A phenylalanine ends the chain of the target, 6,7-dimethyl-8-ribityllumazine synthase from Pseudomonadota, and its ring lies against the side of the nanobody examined here. The site also takes in the preceding helix, the target's N-terminus and several nearby loops. All structures and binding outcomes are computational estimates, and none has been measured.

Target sequence: MEVLPKRILIIDANYYDEISANLMNGINSAIEDLGQKDTKIKKSNIFLSHRVVSGALEIPQAINLILSNEFHHSFDNRISGIIAVGCVIRGETSHYDIVADNSARGIMDLSFKYNIPITNAILTVDNYDQALKRSKDKGQHALKALLGLIDLMIIDDF

Starting nanobody sequence: QLQLVESGGGLVQPGGSLRLSCEASGFTFAFLIMGWYRQAPGKQRELVAFIGIMGTLKYADSVKGRFTISRDNAKNTVYLQMNSLRPEDTAIYYCATGRDYRYRRRKSDSYWGKGTPVTVSS

A model of the two together, with the target as the first chain:
Amino acid sequence: MEVLPKRILIIDANYYDEISANLMNGINSAIEDLGQKDTKIKKSNIFLSHRVVSGALEIPQAINLILSNEFHHSFDNRISGIIAVGCVIRGETSHYDIVADNSARGIMDLSFKYNIPITNAILTVDNYDQALKRSKDKGQHALKALLGLIDLMIIDDF
Amino acid sequence: QLQLVESGGGLVQPGGSLRLSCEASGFTFAFLIMGWYRQAPGKQRELVAFIGIMGTLKYADSVKGRFTISRDNAKNTVYLQMNSLRPEDTAIYYCATGRDYRYRRRKSDSYWGKGTPVTVSS
Repeated sequence: MEVLPKRILIIDANYYDEISANLMNGINSAIEDLGQKDTKIKKSNIFLSHRVVSGALEIPQAINLILSNEFHHSFDNRISGIIAVGCVIRGETSHYDIVADNSARGIMDLSFKYNIPITNAILTVDNYDQALKRSKDKGQHALKALLGLIDLMIIDDF
Repeated sequence: QLQLVESGGGLVQPGGSLRLSCEASGFTFAFLIMGWYRQAPGKQRELVAFIGIMGTLKYADSVKGRFTISRDNAKNTVYLQMNSLRPEDTAIYYCATGRDYRYRRRKSDSYWGKGTPVTVSS
């Protein structure tokens, strides 16, 4: 009996590499905790892919380029969900608002365009200490939120 | 490969109770979206109850308030507690795992257990 994979794509704007590492650790820890690290080697139907971009504004562009490829919509290779990972820290210019607003809007529009759930783990904060604090559990929360959206998608296809 | 084994069916009088179990093996159970289906003679297989990865629940209208689905990820098992059973609940009950909503084509029996028969009669 074959189980269809749940392929989760992570697009990581890793400009602040420690913040991205913490967010990724949160995602991986949540999978380990939910999957029960018990006893025997078991085959998992959760598959993570990790792609790096330089900044939060590239995240929607990367998602669109990847999802425009029919390979990622085929039976065996479809992407079930996406997590956007990144960090935007307020500066003295209007660039913060442009990056934060347009990255979040672009991600939402792409989720609607492709009908694929995308959870947003891009931190938008005033300083690096806030980013460090929030990066410790936001990745975990984003993964769990994504799995909850996947539940809702599948419940209606039953 | 995934294996699903149902148990707990049997003969019961109207108003009685049964608890069905389905043990899964071969995959990490916590990431399986699980459901119970049933098929009465001459009818199509229908969803009875659904439980998602994060605990999302769905019940057929005909069983709401009488049936409860639950899961124990430590035991790799999904349960269906059936109370206040009626003759129309008579069917073979199947454990299954869910599909992605964007793929509706079903492979014959590839996601189902062998079933456990439930008969409700006086």

Numbering is sequential along each chain and follows no antibody scheme. Residues belong to the binder unless marked as the target's. In the starting model, Y37, L47 and F50 surround target F158, CDR2 lies along the helix bearing target D151, CDR1 reaches target I31 and L34, and CDR3 passes target R78. Each mutant is built on and compared with the baseline, the best design up to that point.

For the mutant with R to K at position 99, predicted affinity relative to the baseline stays level. The CDR3 arginine only grazes target I154 and D157, whereas lysine rests against target I155 and D157. Both are long and positively charged, which may explain the similar ranking. R99 is retained.

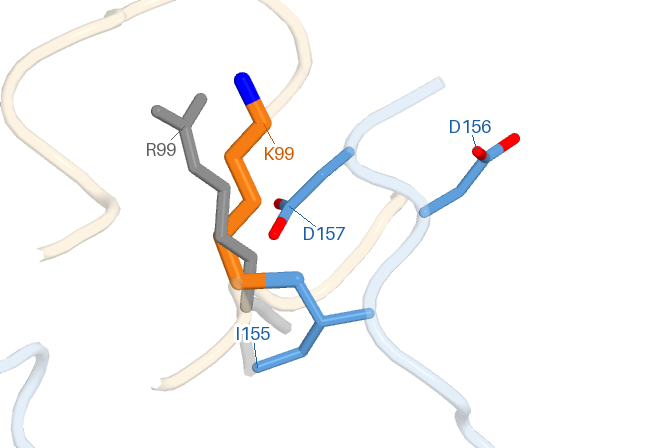
R to K at position 99 beside target I155, D156 and D157, with the old side chain in gray, the new one in orange and target residues in blue. Each close-up shows one of several predicted models, with close polar atoms joined by dashes; the text goes by what most predictions agree on, which may be fewer bonds.

Following T to Q at position 56, the binder is predicted to bind more weakly. This CDR2 threonine hydrogen-bonds to target D151. Glutamine touches target D151 and L152 but loses the bond, probably because its polar group sits too far from the backbone to take the hydroxyl's place. T56 stays.

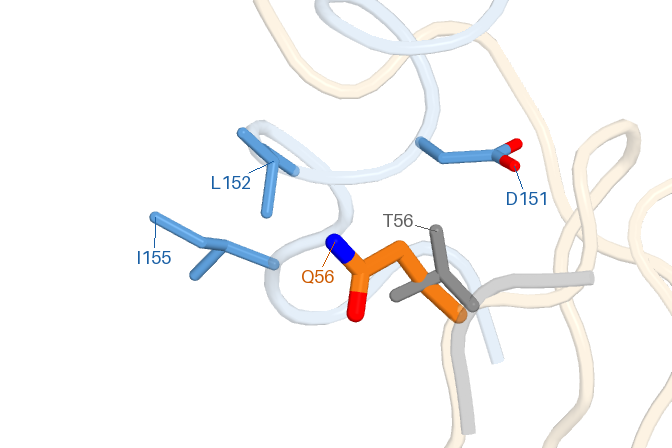
T to Q at position 56, with target D151, L152 and I155.

The mutant with D to G at position 109 is expected to bind about as well as the baseline. The CDR3 aspartate makes only marginal contact with target M1, and glycine has no lasting contact, so the side chain appears to contribute little. The baseline is unchanged.

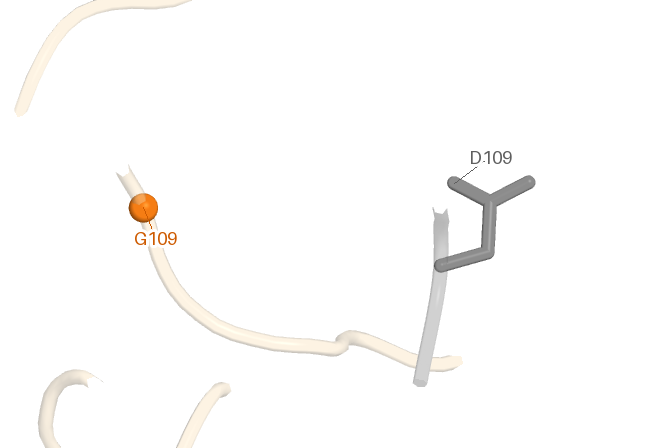
D to G at position 109, with the old binder superposed on the new pose and no target residue near enough to draw.

Under L to G at position 32 and R to L at position 102, predicted binding is worse. Glycine removes a CDR1 contact with target V3. In CDR3, leucine ends the crowding of two positive charges at target R78, but gives up packing there and hydrogen bonds to target R78 and I79. T28 also loses its backbone bond with target K43. Either substitution could be responsible, and neither is kept.

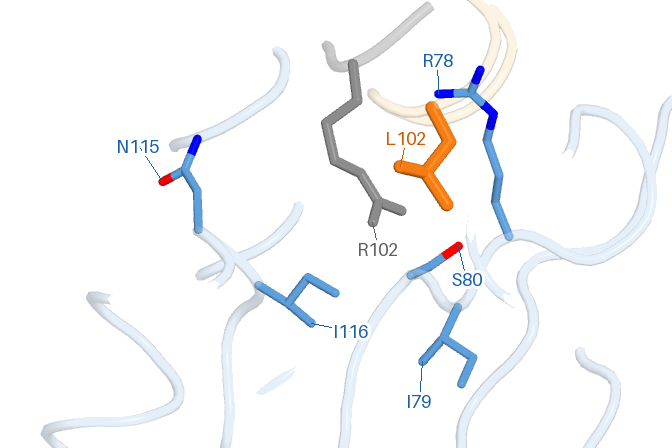
R to L at position 102, with target R78, I79, S80, N115 and I116.

The binder bearing G to V at position 98 outperforms the baseline in the predictions. Glycine, near the start of CDR3, scarcely reaches target I154 and F158, while valine packs against both and plausibly fills a hydrophobic gap. Its neighbours also engage target L4, R99 through a backbone hydrogen bond and D100 through packing, although CDR1 sheds some contacts. This mutant becomes the baseline.

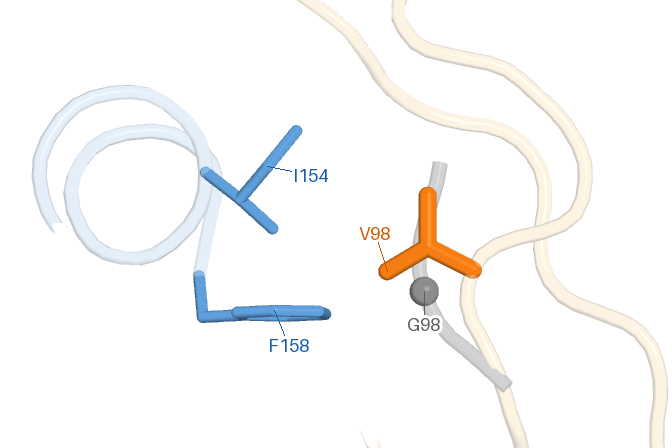
G to V at position 98, with target I154 and F158.

For the mutant with I to V at position 33 and S to L at position 110, predicted affinity rises. In CDR1, valine keeps isoleucine's contact with target I154 and adds target F158. In CDR3, leucine lies against that same ring, which serine hardly meets, and Y37 gains a hydrogen bond to the backbone of target F158. A more complete nonpolar enclosure of the terminal residue is a likely explanation, though the two contributions cannot be separated. Both substitutions are carried forward.

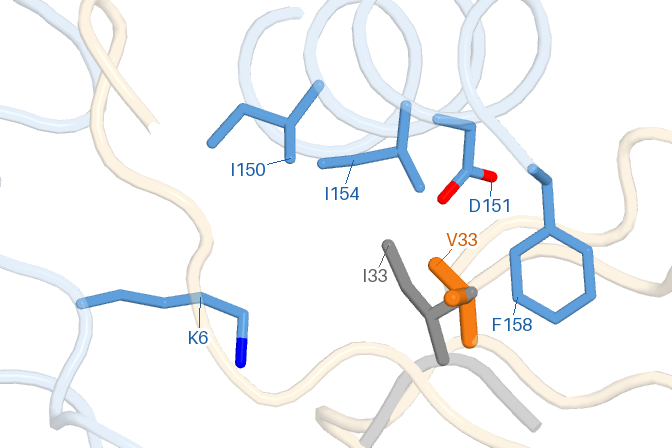
I to V at position 33, with target K6, I150, D151, I154 and F158.

Following K to L at position 58 and V to M at position 98, the binder is expected to bind more weakly. Leucine preserves the CDR2 contact with target I155 but removes a positive charge near the target's acidic tail. Methionine still meets target F158 while trading target I154 for D157, and Y103 loses its backbone bond with target I79. The missing charge, the longer side chain or both may be at fault. K58 and V98 remain.

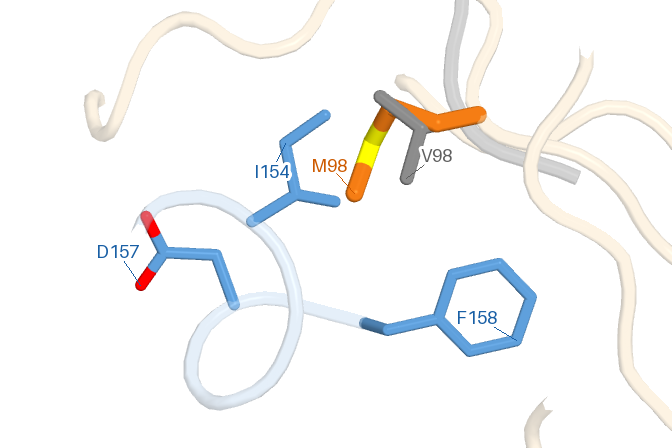
V to M at position 98, with target I154, D157 and F158.

The mutant with F to G at position 27 and R to Y at position 102 is predicted to bind about as well as the baseline. CDR1 loses the ring that lies on target V3 and N45. Tyrosine keeps contact with target R78 without the like charge and hydrogen-bonds to target H73. These changes may offset each other or may each be small. Neither is adopted.

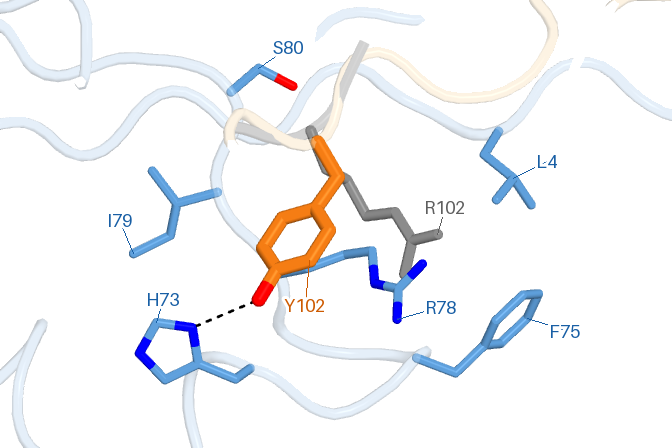
R to Y at position 102, with target residues including H73, F75 and R78.

Under T to Y at position 56, computed binding is worse. The ring spreads over target G148, D151 and L152, but the hydrogen bond to target D151 disappears, and V33 and V98 lose contact with target I154. Glutamine forfeits the same bond, suggesting that broader contact does not replace a well-placed short hydroxyl here. The baseline stands.

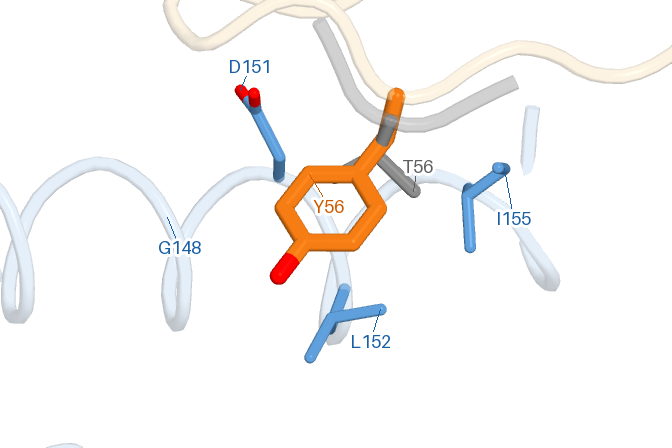
T to Y at position 56, with target G148, D151, L152 and I155.

The binder bearing G to K at position 52 and Y to Q at position 101 is predicted to underperform the baseline by a wide margin. Where the CDR2 glycine just brushes target D151, lysine bonds to the backbone of target D151 and I154 and forms a salt bridge with target D156. In CDR3, glutamine turns to target V3 and K6, abandoning tyrosine's contacts with target I154 and S80. The pose shifts, parting F50 from target I155 and I53 from target L147, and breaking the bond between Y37 and target F158. The new polar contacts apparently cannot repay this disruption, which either substitution might cause. Both are dropped.

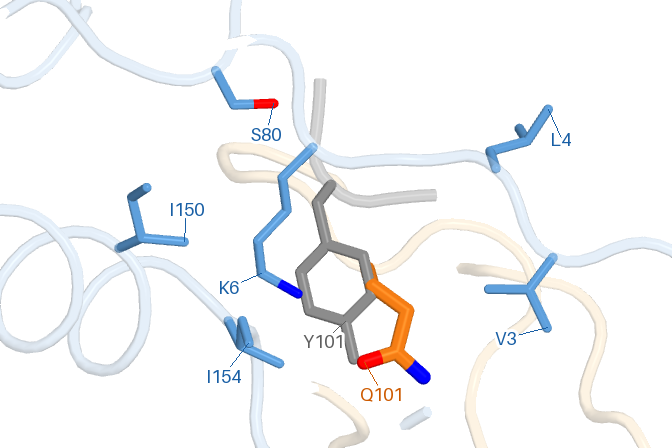
Y to Q at position 101, with target V3, L4, K6, S80, I150 and I154.

For the mutant with R to D at position 102, predicted affinity rises. Arginine lies against target F75 and R78, placing two positive charges together, whereas aspartate forms a salt bridge with target R78. K58 also gains a salt bridge with target D156. Turning repulsion into attraction is the probable benefit. Leucine and tyrosine remove the charge without an improvement, although each comes with a second substitution. D102 joins the baseline.

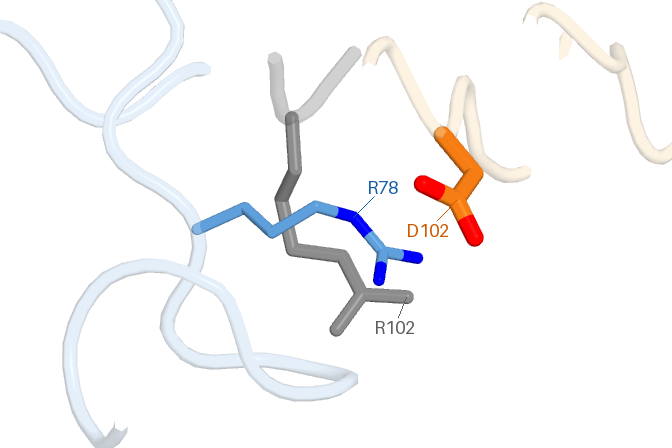
R to D at position 102 beside target R78, with the old binder superposed on the new pose.

Following F to H at position 31 and R to A at position 99, the binder is expected to bind about as strongly as before. In CDR1, histidine exchanges much of phenylalanine's nonpolar packing, including target L34 and L147, for hydrogen bonds to the backbone of target I31 and N45. Both positions keep their own backbone bonds, to target K6 and L4 respectively, which may explain the tolerance. The baseline does not change.

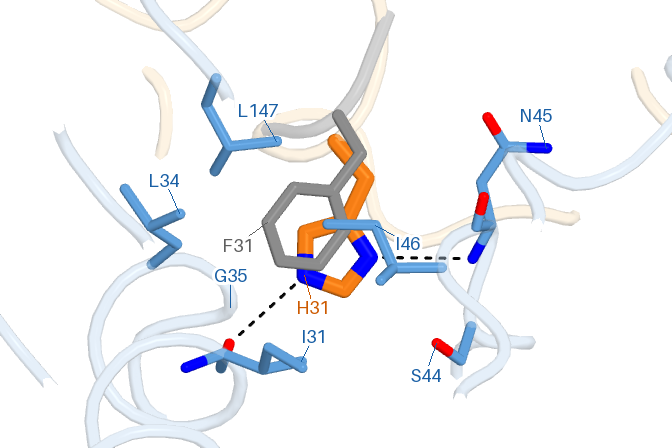
F to H at position 31, with target residues including I31, L34, N45 and I46.

The mutant with F to G at position 27, now alone, is modelled to bind about as well as the baseline. Packing against target V3 and N45 gives way to a glancing contact with target I41, while T28 picks up target S44. The ring seems dispensable, consistent with the earlier double mutant, but removing it offers no advantage and F27 stays.

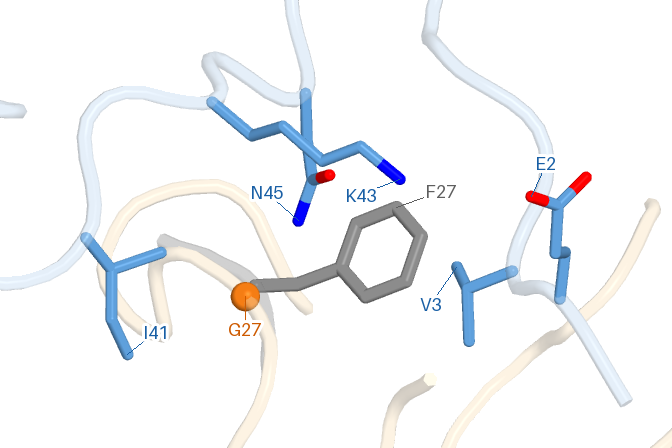
F to G at position 27, with target E2, V3, I41, K43 and N45.

Under T to S at position 28, predicted binding is essentially unaffected. Threonine hydrogen-bonds to the backbone of target K43, and serine instead bonds through its own backbone to target N45. This edge of CDR1 appears able to meet the target loop in more than one way. T28 is retained.

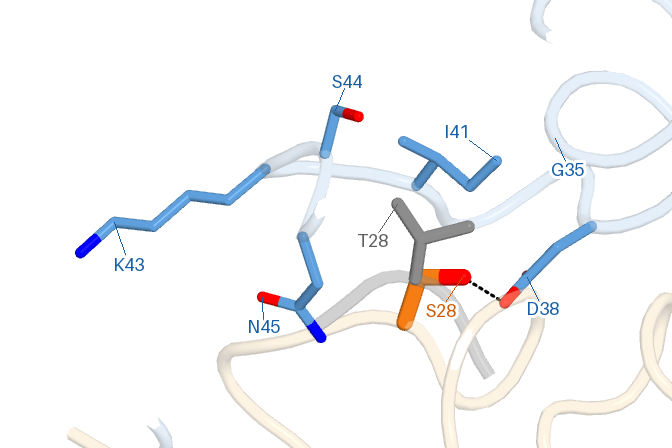
T to S at position 28, with target residues including K43, S44 and N45.

The binder bearing S to E at position 108 underperforms the baseline in the predictions. The CDR3 serine hydrogen-bonds to the backbone of target D157. Glutamate finds no stable partner, and the salt bridge between K58 and target D156 also goes. A longer, negative side chain is probably ill suited to this acidic tail, and the substitution is discarded.

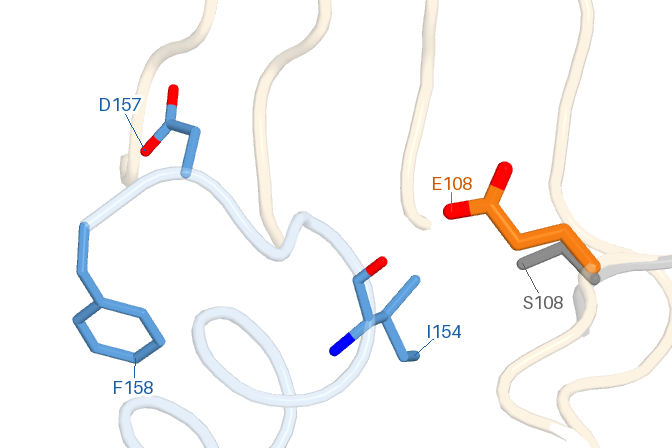
S to E at position 108, with target I154, D157 and F158.

For the mutant with V to P at position 33 and R to Y at position 99, predicted affinity stays level. Tyrosine lies against target M1 and V3 and, like alanine, preserves the backbone bond with target L4. Proline gives up valine's packing with target I154 and F158, and the contacts do not explain why this costs so little. Neither substitution is kept.

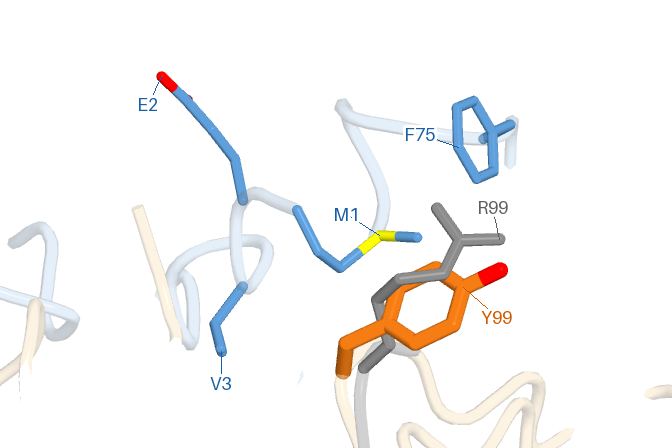
R to Y at position 99, with target M1, E2, V3 and F75.

Following A to L at position 96, the binder is predicted to bind about as strongly as before. Alanine, at the base of CDR3, skims target F158, and leucine makes no persistent contact despite its size. V33 moves from target I154 and F158 to target I155, so packing seems merely redistributed. A96 remains.

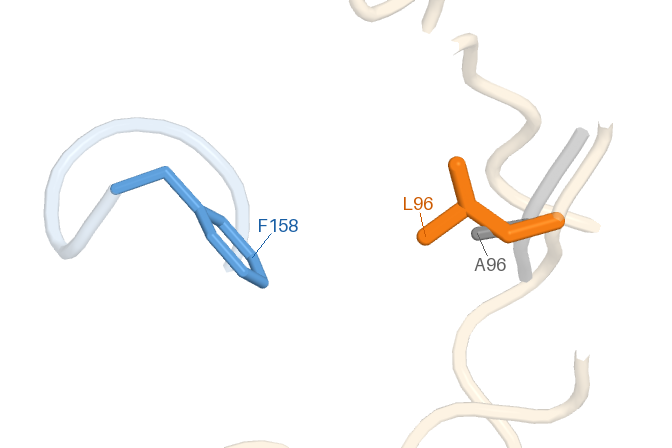
A to L at position 96, with target F158.

The mutant with G to F at position 35 and I to R at position 53 is expected to bind worse. The new CDR1 ring reaches target F158. In CDR2, arginine gains a salt bridge with target D151, but loses isoleucine's packing with target L147 and brings a positive charge close to target K6. F31 also loses its contacts with target K6 and L147. Repulsion at position 53 or crowding at position 35 could account for the result, and neither substitution is adopted.

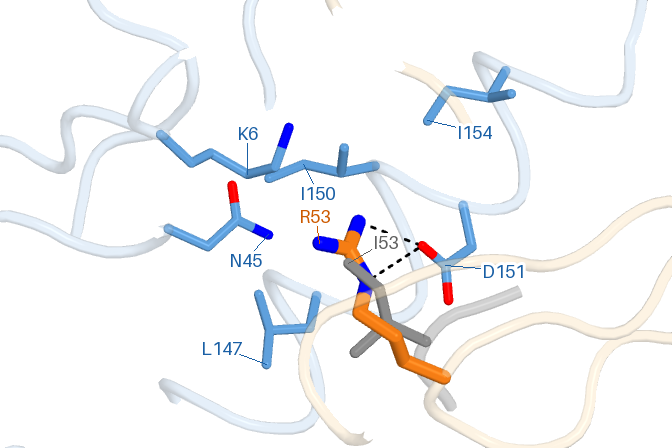
I to R at position 53, with target residues including K6, L147 and D151.

The best design overall carries I to V at position 33, G to V at position 98, R to D at position 102 and S to L at position 110. It ranks far above the starting nanobody in predicted binding, and its interface is modelled with confidence.

Final nanobody sequence: QLQLVESGGGLVQPGGSLRLSCEASGFTFAFLVMGWYRQAPGKQRELVAFIGIMGTLKYADSVKGRFTISRDNAKNTVYLQMNSLRPEDTAIYYCATVRDYDYRRRKSDLYWGKGTPVTVSS

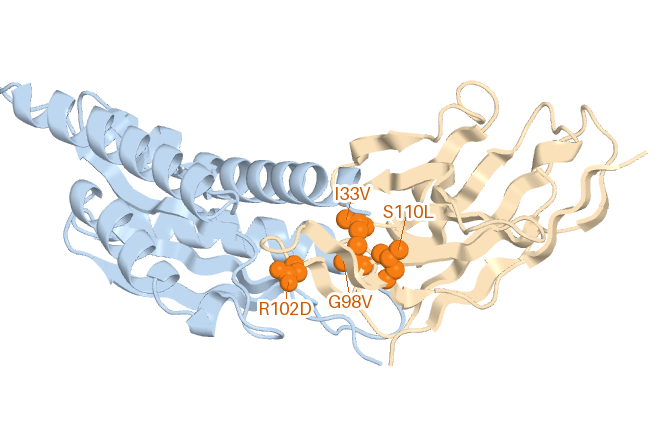
The whole final complex, with the target in pale blue, the binder in pale orange and side chains that differ from the start as orange spheres.

The predictions favor a binder that encloses target F158 in hydrophobic side chains. Y37, L47 and F50 provide part of that surface, and the moderately sized V33, V98 and L110 complete it. The clearest single case is valine over glycine at position 98. Further bulk at positions 35, 96 or 98 brings no predicted gain in the mutants examined, although only position 96 is enlarged in isolation.

Around this core, the models favor polar groups matched to their surroundings: a short hydroxyl at position 56 for target D151, serine at position 108 for the backbone of target D157, and aspartate at position 102 opposite target R78. Keeping G52, a nonpolar I53, a positive K58 and an aromatic Y101 also looks prudent, though that evidence comes from double mutants. Positions 27, 28, 31, 99 and 109 tolerate the substitutions tried, several perhaps because they bond through the backbone. The predictions argue against long replacements for T56, a negative charge at position 108, and positive charge next to target R78 or, less certainly, target K6.